The surface this binder covers is a mostly helical patch on a collagen-like protein from Sphingobacterium, where alanines, isoleucines and a methionine lie among charged lysines and glutamates. The binder is a helical miniprotein of 71 residues.

The target's sequence: MGTQGEKGEPGDQGTDGNKGDPGKGGGLGNVYYSDWKYYDFTSLNTGYWRATVSEPVISNEILTKGTTIVYFKRDGQVFKTDYLTDSESLTQRLELGQIWLYSSWDPSSTMFRYIIIPPSKTIAAKAIQAKSKSTGQAYVELCEMLKIEL

The starting binder: QQNFSPEEMEDFLKAAAMLVLLHMRREGISSLEEALEQVLKDEAYSEIFSQFKPEHWPTFYKFFEEIKAQQ

Nothing here is measured in a lab: every structure and every outcome is a computed prediction. Each mutant carries an edit to the reference, meaning the best binder so far, and is compared with it.

## A15F

The binder's Ala15, in helix 1, only grazes the target's Lys121, Ala124 and Met145. Would A15F be a gain or a loss for binding?

A predicted loss, so the starting design remains the reference. Phe15 rests against all three, plus the target's Leu28 and Leu146, while the binder's Leu19 loses target Ala127. The ring may unsettle nearby packing in this particular design, though the contacts give no clear explanation.

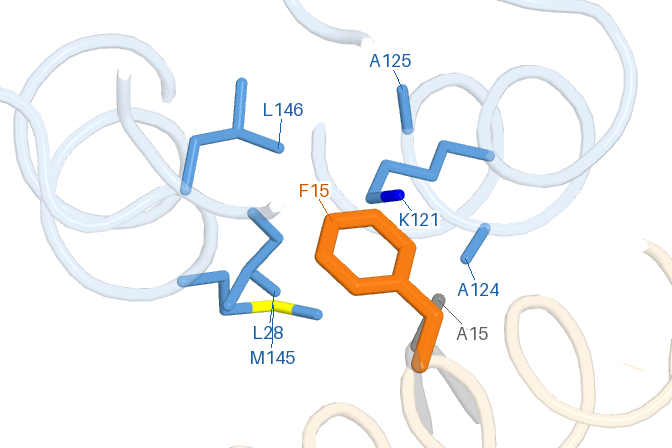
A15F by Leu28, Lys121, Ala124 and Met145, with the old side chain gray, the new one orange and target residues blue. Only one of the repeated predictions is pictured each time, with dashes for its possible hydrogen bonds; a bond that most other predictions lack is treated as absent in the text.

## L22F

Leu22, in the binder's helix 1, lies against the target's Ile128 and Glu141. Which way, if any, does L22F move binding?

Upward: predicted binding improves, and this mutant becomes the reference. Phe22 keeps both partners and adds the target's Glu144 and Met145. The broader ring probably covers nonpolar surface that leucine cannot reach, including the carbon stems of the glutamates.

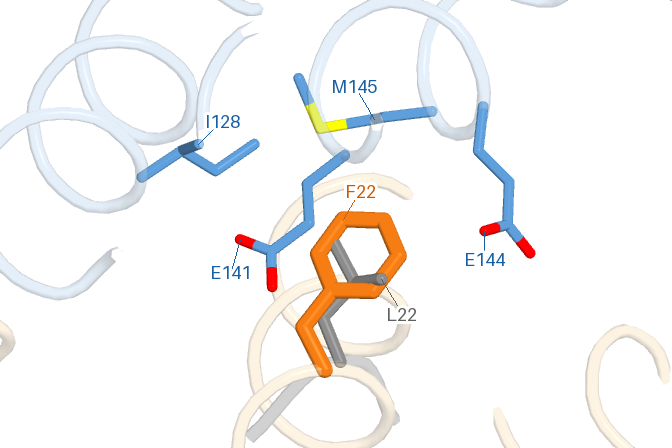
L22F beside the target's Ile128, Glu141, Glu144 and Met145.

## L19M

The binder's Leu19, in helix 1, sits on the target's Ala124, Ala127 and Ile128. Is the L19M mutant a stronger binder?

No, it is predicted to bind about as well, and Leu19 stays. Met19 only brushes target Ala127, so the contacts alone would suggest a loss. Remaining nonpolar may be what makes the edit tolerable.

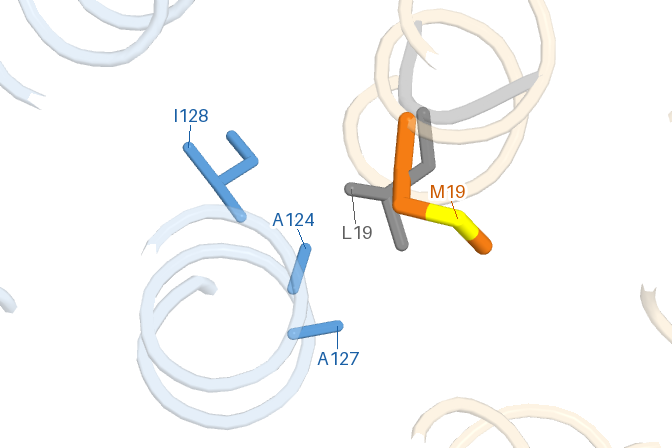
L19M with the target's Ala124, Ala127 and Ile128.

## R26Y

Arg26, in the binder's helix 1, leans on the target's Lys131 and forms a salt bridge with its Glu141. Would the R26Y mutant bind better or worse than the reference?

Far worse in the prediction, so Arg26 is kept. Tyr26 gives up both partners and meets target Gln137 instead. A neutral ring cannot pair with glutamate's charge, which is the likely cost.

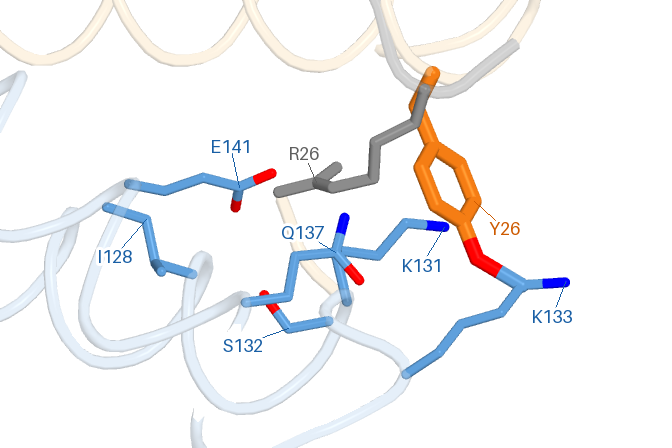
R26Y near the target's Lys131, Gln137 and Glu141.

## Y45I

In the binder's helix 3, Tyr45 covers the target's Ala127 and Lys131. Would Y45I be a gain or a loss?

A large predicted loss, and the edit is dropped. Ile45 scarcely reaches Lys131, and the binder shifts position, its Phe4 leaving the target's Pro119 and Ser120. The long, flat tyrosine seems to brace helix 3 in a way that a shorter, branched side chain cannot.

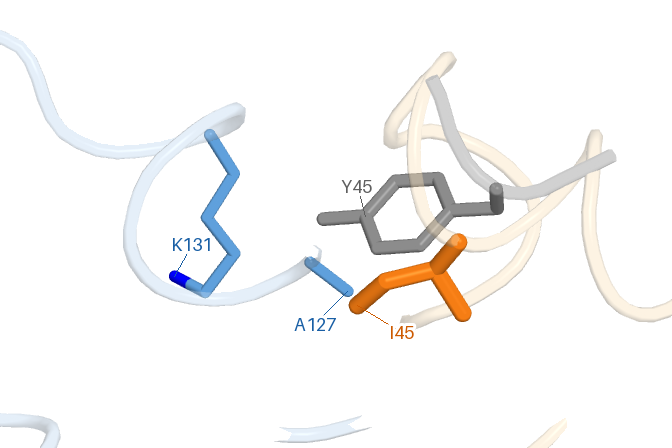
Y45I beside the target's Ala127 and Lys131.

## E10D

Glu10, in the binder's helix 1, has no lasting contact with the target. In which direction, if any, does E10D change binding?

Neither: computed binding is about the same, and the reference stands. Asp10 finds no steady partner either. Shortening a side chain outside the interface while keeping its charge presumably changes little for the target.

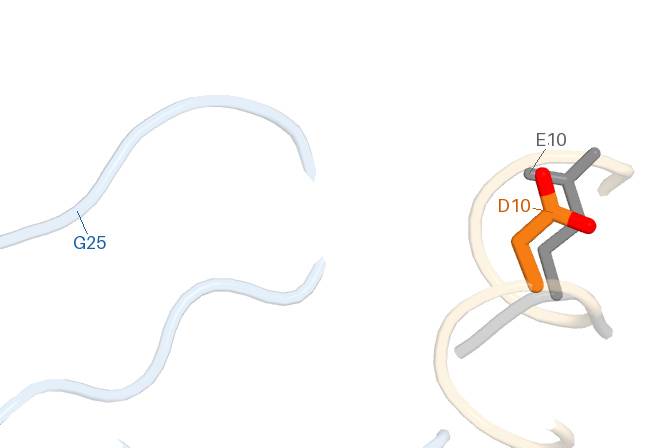
E10D with the target's Gly25.

## Q70Y

Gln70, in helix 4 near the binder's end, also lacks a steady target partner. Does Q70Y make a stronger binder?

No, a much weaker one is predicted, and Gln70 stays. Tyr70 just skims the target's Lys24, Gly26 and Lys147. Such faint contacts do not explain so large a drop.

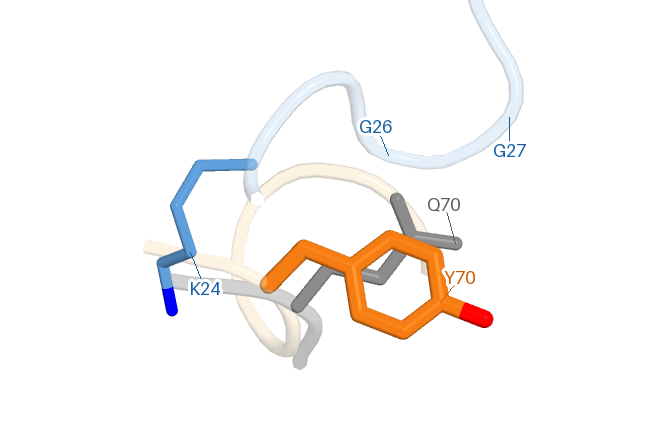
Q70Y near the target's Lys24, Gly26 and Gly27, with the old binder overlaid on the new pose.

## A15L

In the reference, the binder's Ala15 lightly touches the target's Ala124 and Met145. Would the A15L mutant bind better or worse?

Better, by prediction, and Leu15 joins Phe22 in the new reference. It nestles against the target's Leu28, Lys121, Ala124 and Met145. Filling the space that alanine leaves probably buries enough nonpolar surface to outweigh the packing lost elsewhere, on the target's Pro119 and Lys121.

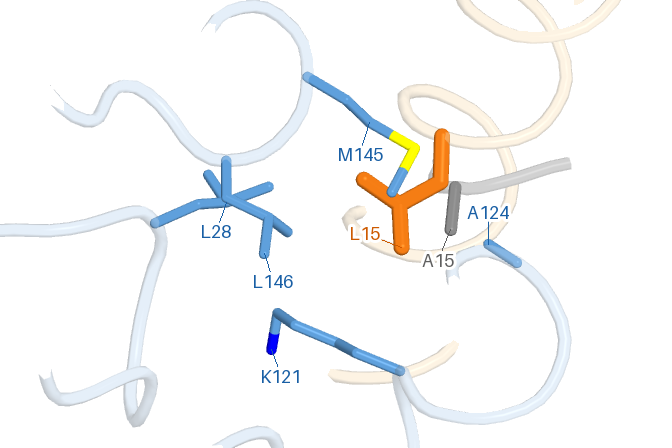
A15L among the target's Leu28, Lys121, Ala124 and Met145.

## F22L

The binder's Phe22 spans the target's Ile128, Glu141, Glu144 and Met145. With Leu15 now in the binder, would F22L be a gain or a loss?

A large computed loss, so Phe22 remains. Of those partners, Leu22 holds only Glu141. The ring's reach to Ile128 and Met145 appears to matter even with position 15 filled.

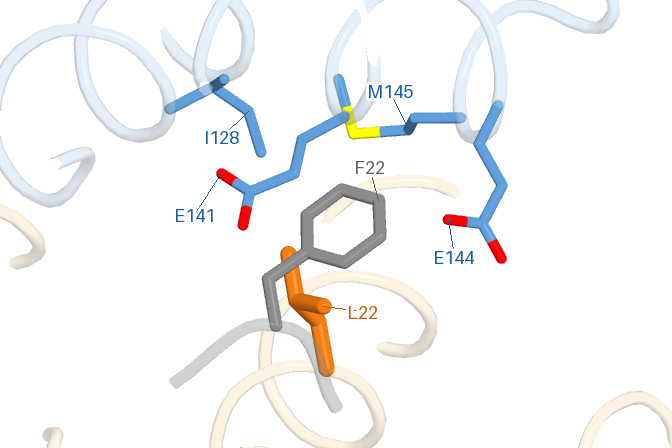
F22L beside the target's Ile128, Glu141, Glu144 and Met145.

## F22Y

F22Y adds a hydroxyl to the same binder ring, which lies across the target's Ile128, Glu141, Glu144 and Met145. Which way, if any, does binding move?

Downward: predicted binding deteriorates sharply, and the edit is discarded. Yet Tyr22 keeps all those partners and adds hydrogen bonds to target Glu144 and the backbone of Glu141 and Met145. The contacts do not account for the result, but burying a hydroxyl may cost more in lost bonds to water than the new bonds repay.

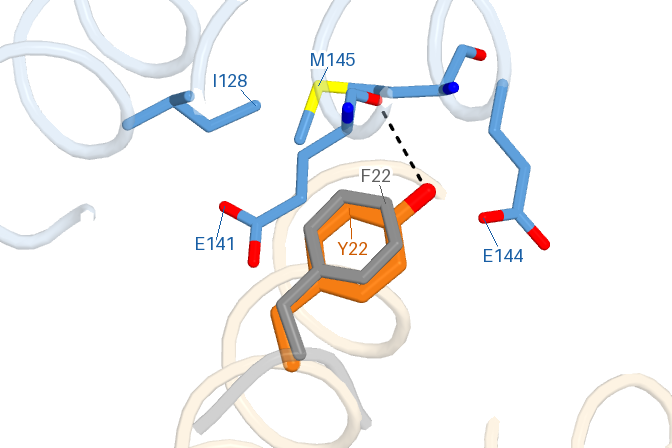
F22Y against the target's Ile128, Glu141, Glu144 and Met145.

## E8D

Glu8, early in the binder's helix 1, rests on the target's Ser120. Is the E8D mutant a stronger binder?

No, it is expected to bind about as well, leaving the reference unchanged. Asp8 still meets Ser120 and carries the same charge, so glutamate's extra length seems unimportant.

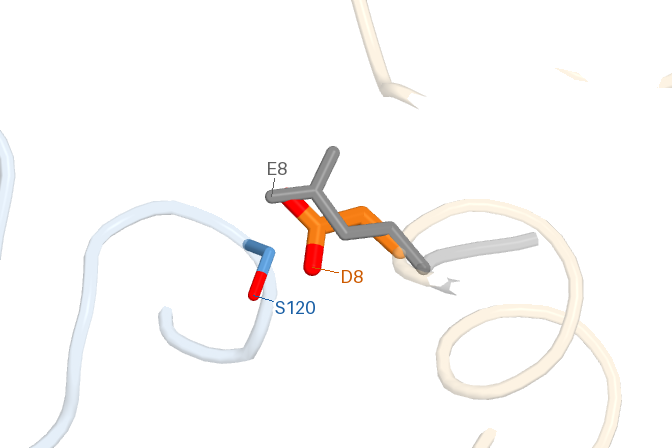
E8D next to the target's Ser120.

## R26Y with Leu15

The binder's Arg26 now lies along the target's Lys131, Ser132 and Gln137 and keeps its salt bridge to Glu141. Would the R26Y mutant bind better or worse than this reference?

Far worse, as modelled, and Arg26 again stays. Tyr26 contacts target Gln137 and Glu141 and hydrogen bonds to the latter, while binder Leu15 loses target Leu28. A neutral hydrogen bond is apparently a poor substitute for the charge pair.

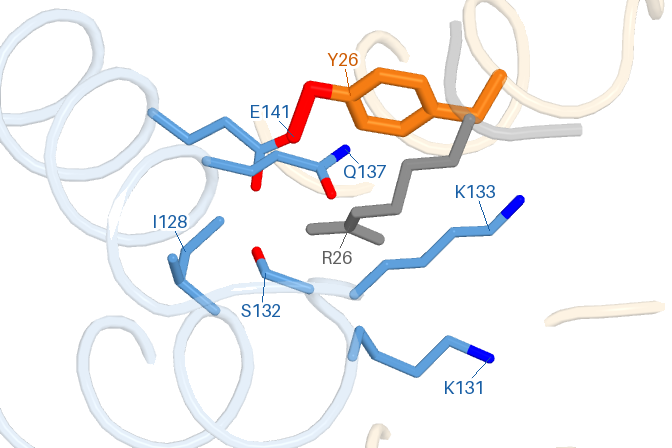
R26Y with the target's Lys131, Ser132, Gln137 and Glu141.

## Y45D

The binder's Tyr45 presses on the target's Ala127 and Lys131. Would Y45D, which puts an acid near that lysine, be a gain or a loss?

A large predicted loss, so Tyr45 is retained. The mutant cannot be placed reliably on the target, leaving its contacts unknown. As with isoleucine, losing the ring's broad surface is a plausible cause.

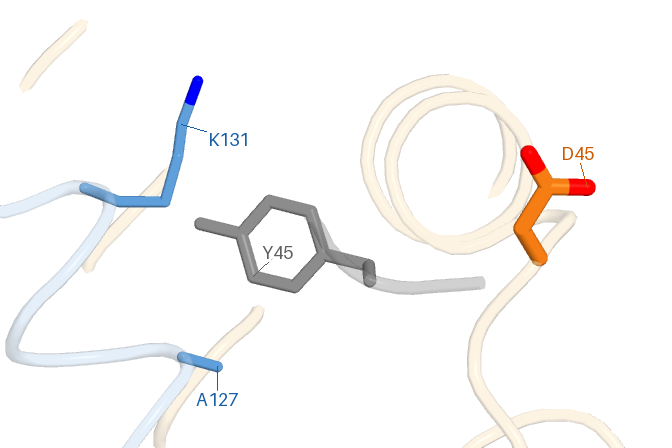
Y45D by the target's Ala127 and Lys131, with the mutant overlaid on the earlier design's pose.

## F12L

Phe12, in the binder's helix 1, makes only glancing contact with the target's Ser120. In which direction, if any, does F12L shift binding?

No shift is predicted, and Phe12 is kept. Leu12 touches Ser120 just as lightly, suggesting that this ring contributes little to the interface.

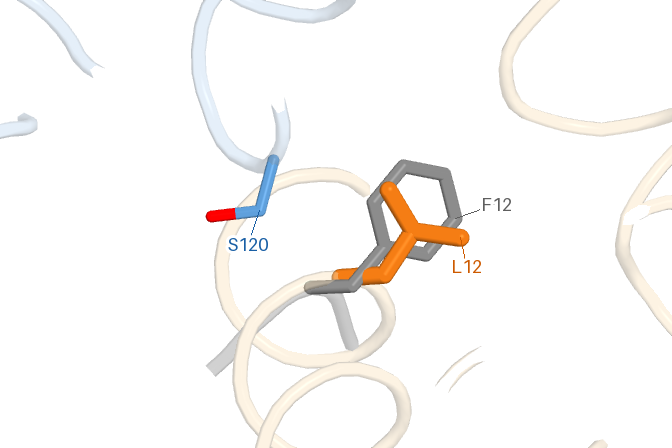
F12L near the target's Ser120.

## L19K

The binder's Leu19 is now tucked against the target's Ala124, Ala127, Ile128 and Met145. Does L19K give a stronger binder?

No, it is predicted to be far weaker, and Leu19 remains. No trustworthy arrangement of the complex emerges. Since methionine is tolerated here, the likely trouble is lysine's charge, which has nothing to pair with among these nonpolar side chains.

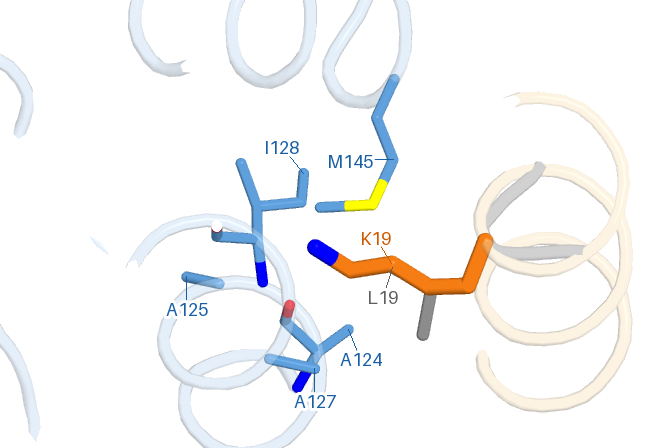
L19K by the target's Ala124, Ala127, Ile128 and Met145, with the mutant overlaid on the earlier design's pose.

## E8K

E8K reverses the charge of the binder's Glu8, which touches the target's Ser120. Would this mutant bind better or worse than the reference?

Neither: the prediction is about the same, and Glu8 stays. Lys8 has no steady target contact. Binder Asp11 loses its salt bridge to target Lys121, while binder Lys14 and Asp42 gain packing on target Leu28 and Lys131, respectively. These changes may offset each other or simply matter little.

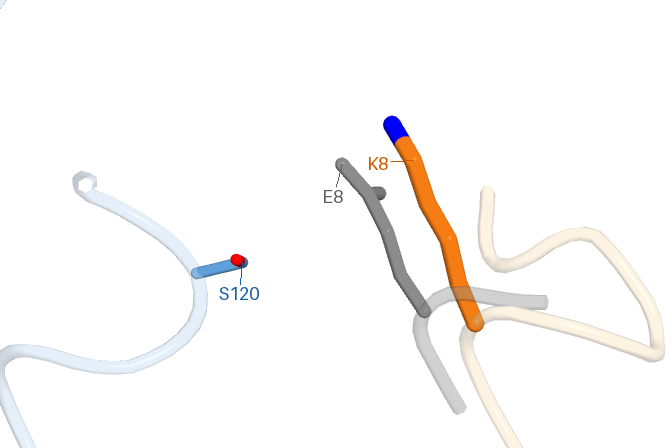
E8K with the target's Ser120.

## L15F

The binder's Leu15 fits against the target's Leu28, Lys121, Ala124 and Met145. Would L15F be a gain or a loss?

Neither one is predicted, so Leu15 holds its place. Phe15 keeps those partners and adds target Leu146, while binder Ile48 loses target Ala124. Phenylalanine trails alanine in the starting design yet matches leucine here, so its value may depend on whether the binder has Phe22.

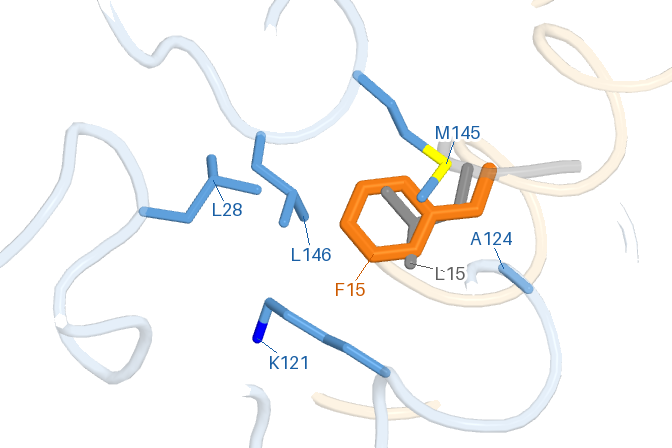
L15F among the target's Leu28, Lys121, Ala124, Met145 and Leu146.

## I48W

Ile48, in the binder's helix 3, sits against the target's Ile123 and Ala124. Which way, if any, does I48W move binding?

Downward: modelled binding deteriorates greatly, and Ile48 is kept. Trp48 has the same partners, but binder Phe4 and Glu8 come away from target Ser120, while binder Glu27 gains a salt bridge to target Lys133. The bulky ring may act as a wedge, lifting one end of the interface.

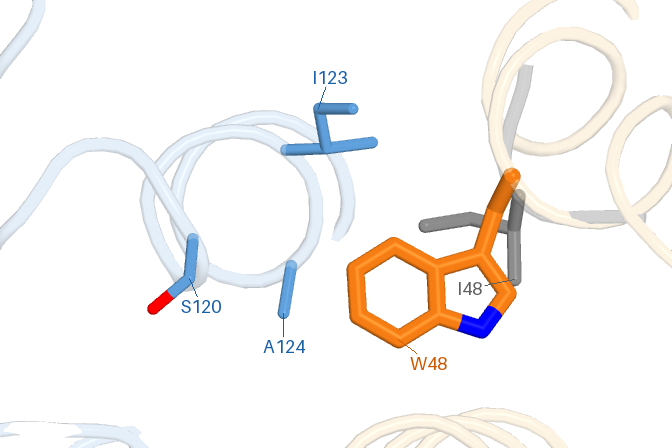
I48W beside the target's Ser120, Ile123 and Ala124.

## What does this target want from a binder?

The best design overall carries L22F and A15L. It is predicted to bind better than the start, with a confidently modelled interface.

Its sequence: QQNFSPEEMEDFLKLAAMLVLFHMRREGISSLEEALEQVLKDEAYSEIFSQFKPEHWPTFYKFFEEIKAQQ

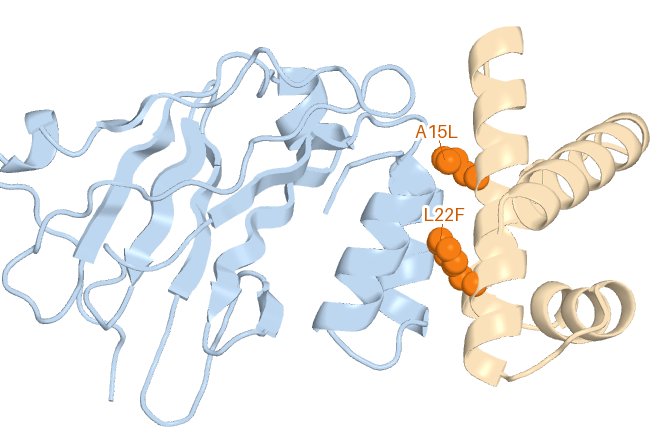
The whole final complex, with the target pale blue, the binder pale orange and the side chains changed by A15L and L22F as orange spheres.

The predictions favor a nonpolar stripe along the binder's helix 1, laid over the target's Ala124, Ala127, Ile128 and Met145. Binder position 15 suits leucine, or phenylalanine once Phe22 is present. Position 19 takes leucine or methionine, and position 22 prefers phenylalanine to both leucine and tyrosine.

Around that stripe, they favor the binder's Arg26 paired with target Glu141, its Tyr45 ring over target Ala127 and Lys131, and its moderately sized Ile48 against target Ile123 and Ala124. Binder positions 8, 10 and 12 are indifferent to the edits tried.

They disfavor a positive charge at binder position 19, a ring hydroxyl at 22, tyrosine in place of the salt bridge at 26, loss of the ring at 45, tryptophan's bulk at 48 and, for unclear reasons, tyrosine at 70. Added contacts alone do not ensure better predicted binding: each side chain's size and polarity also appear to need to suit the surface beneath it.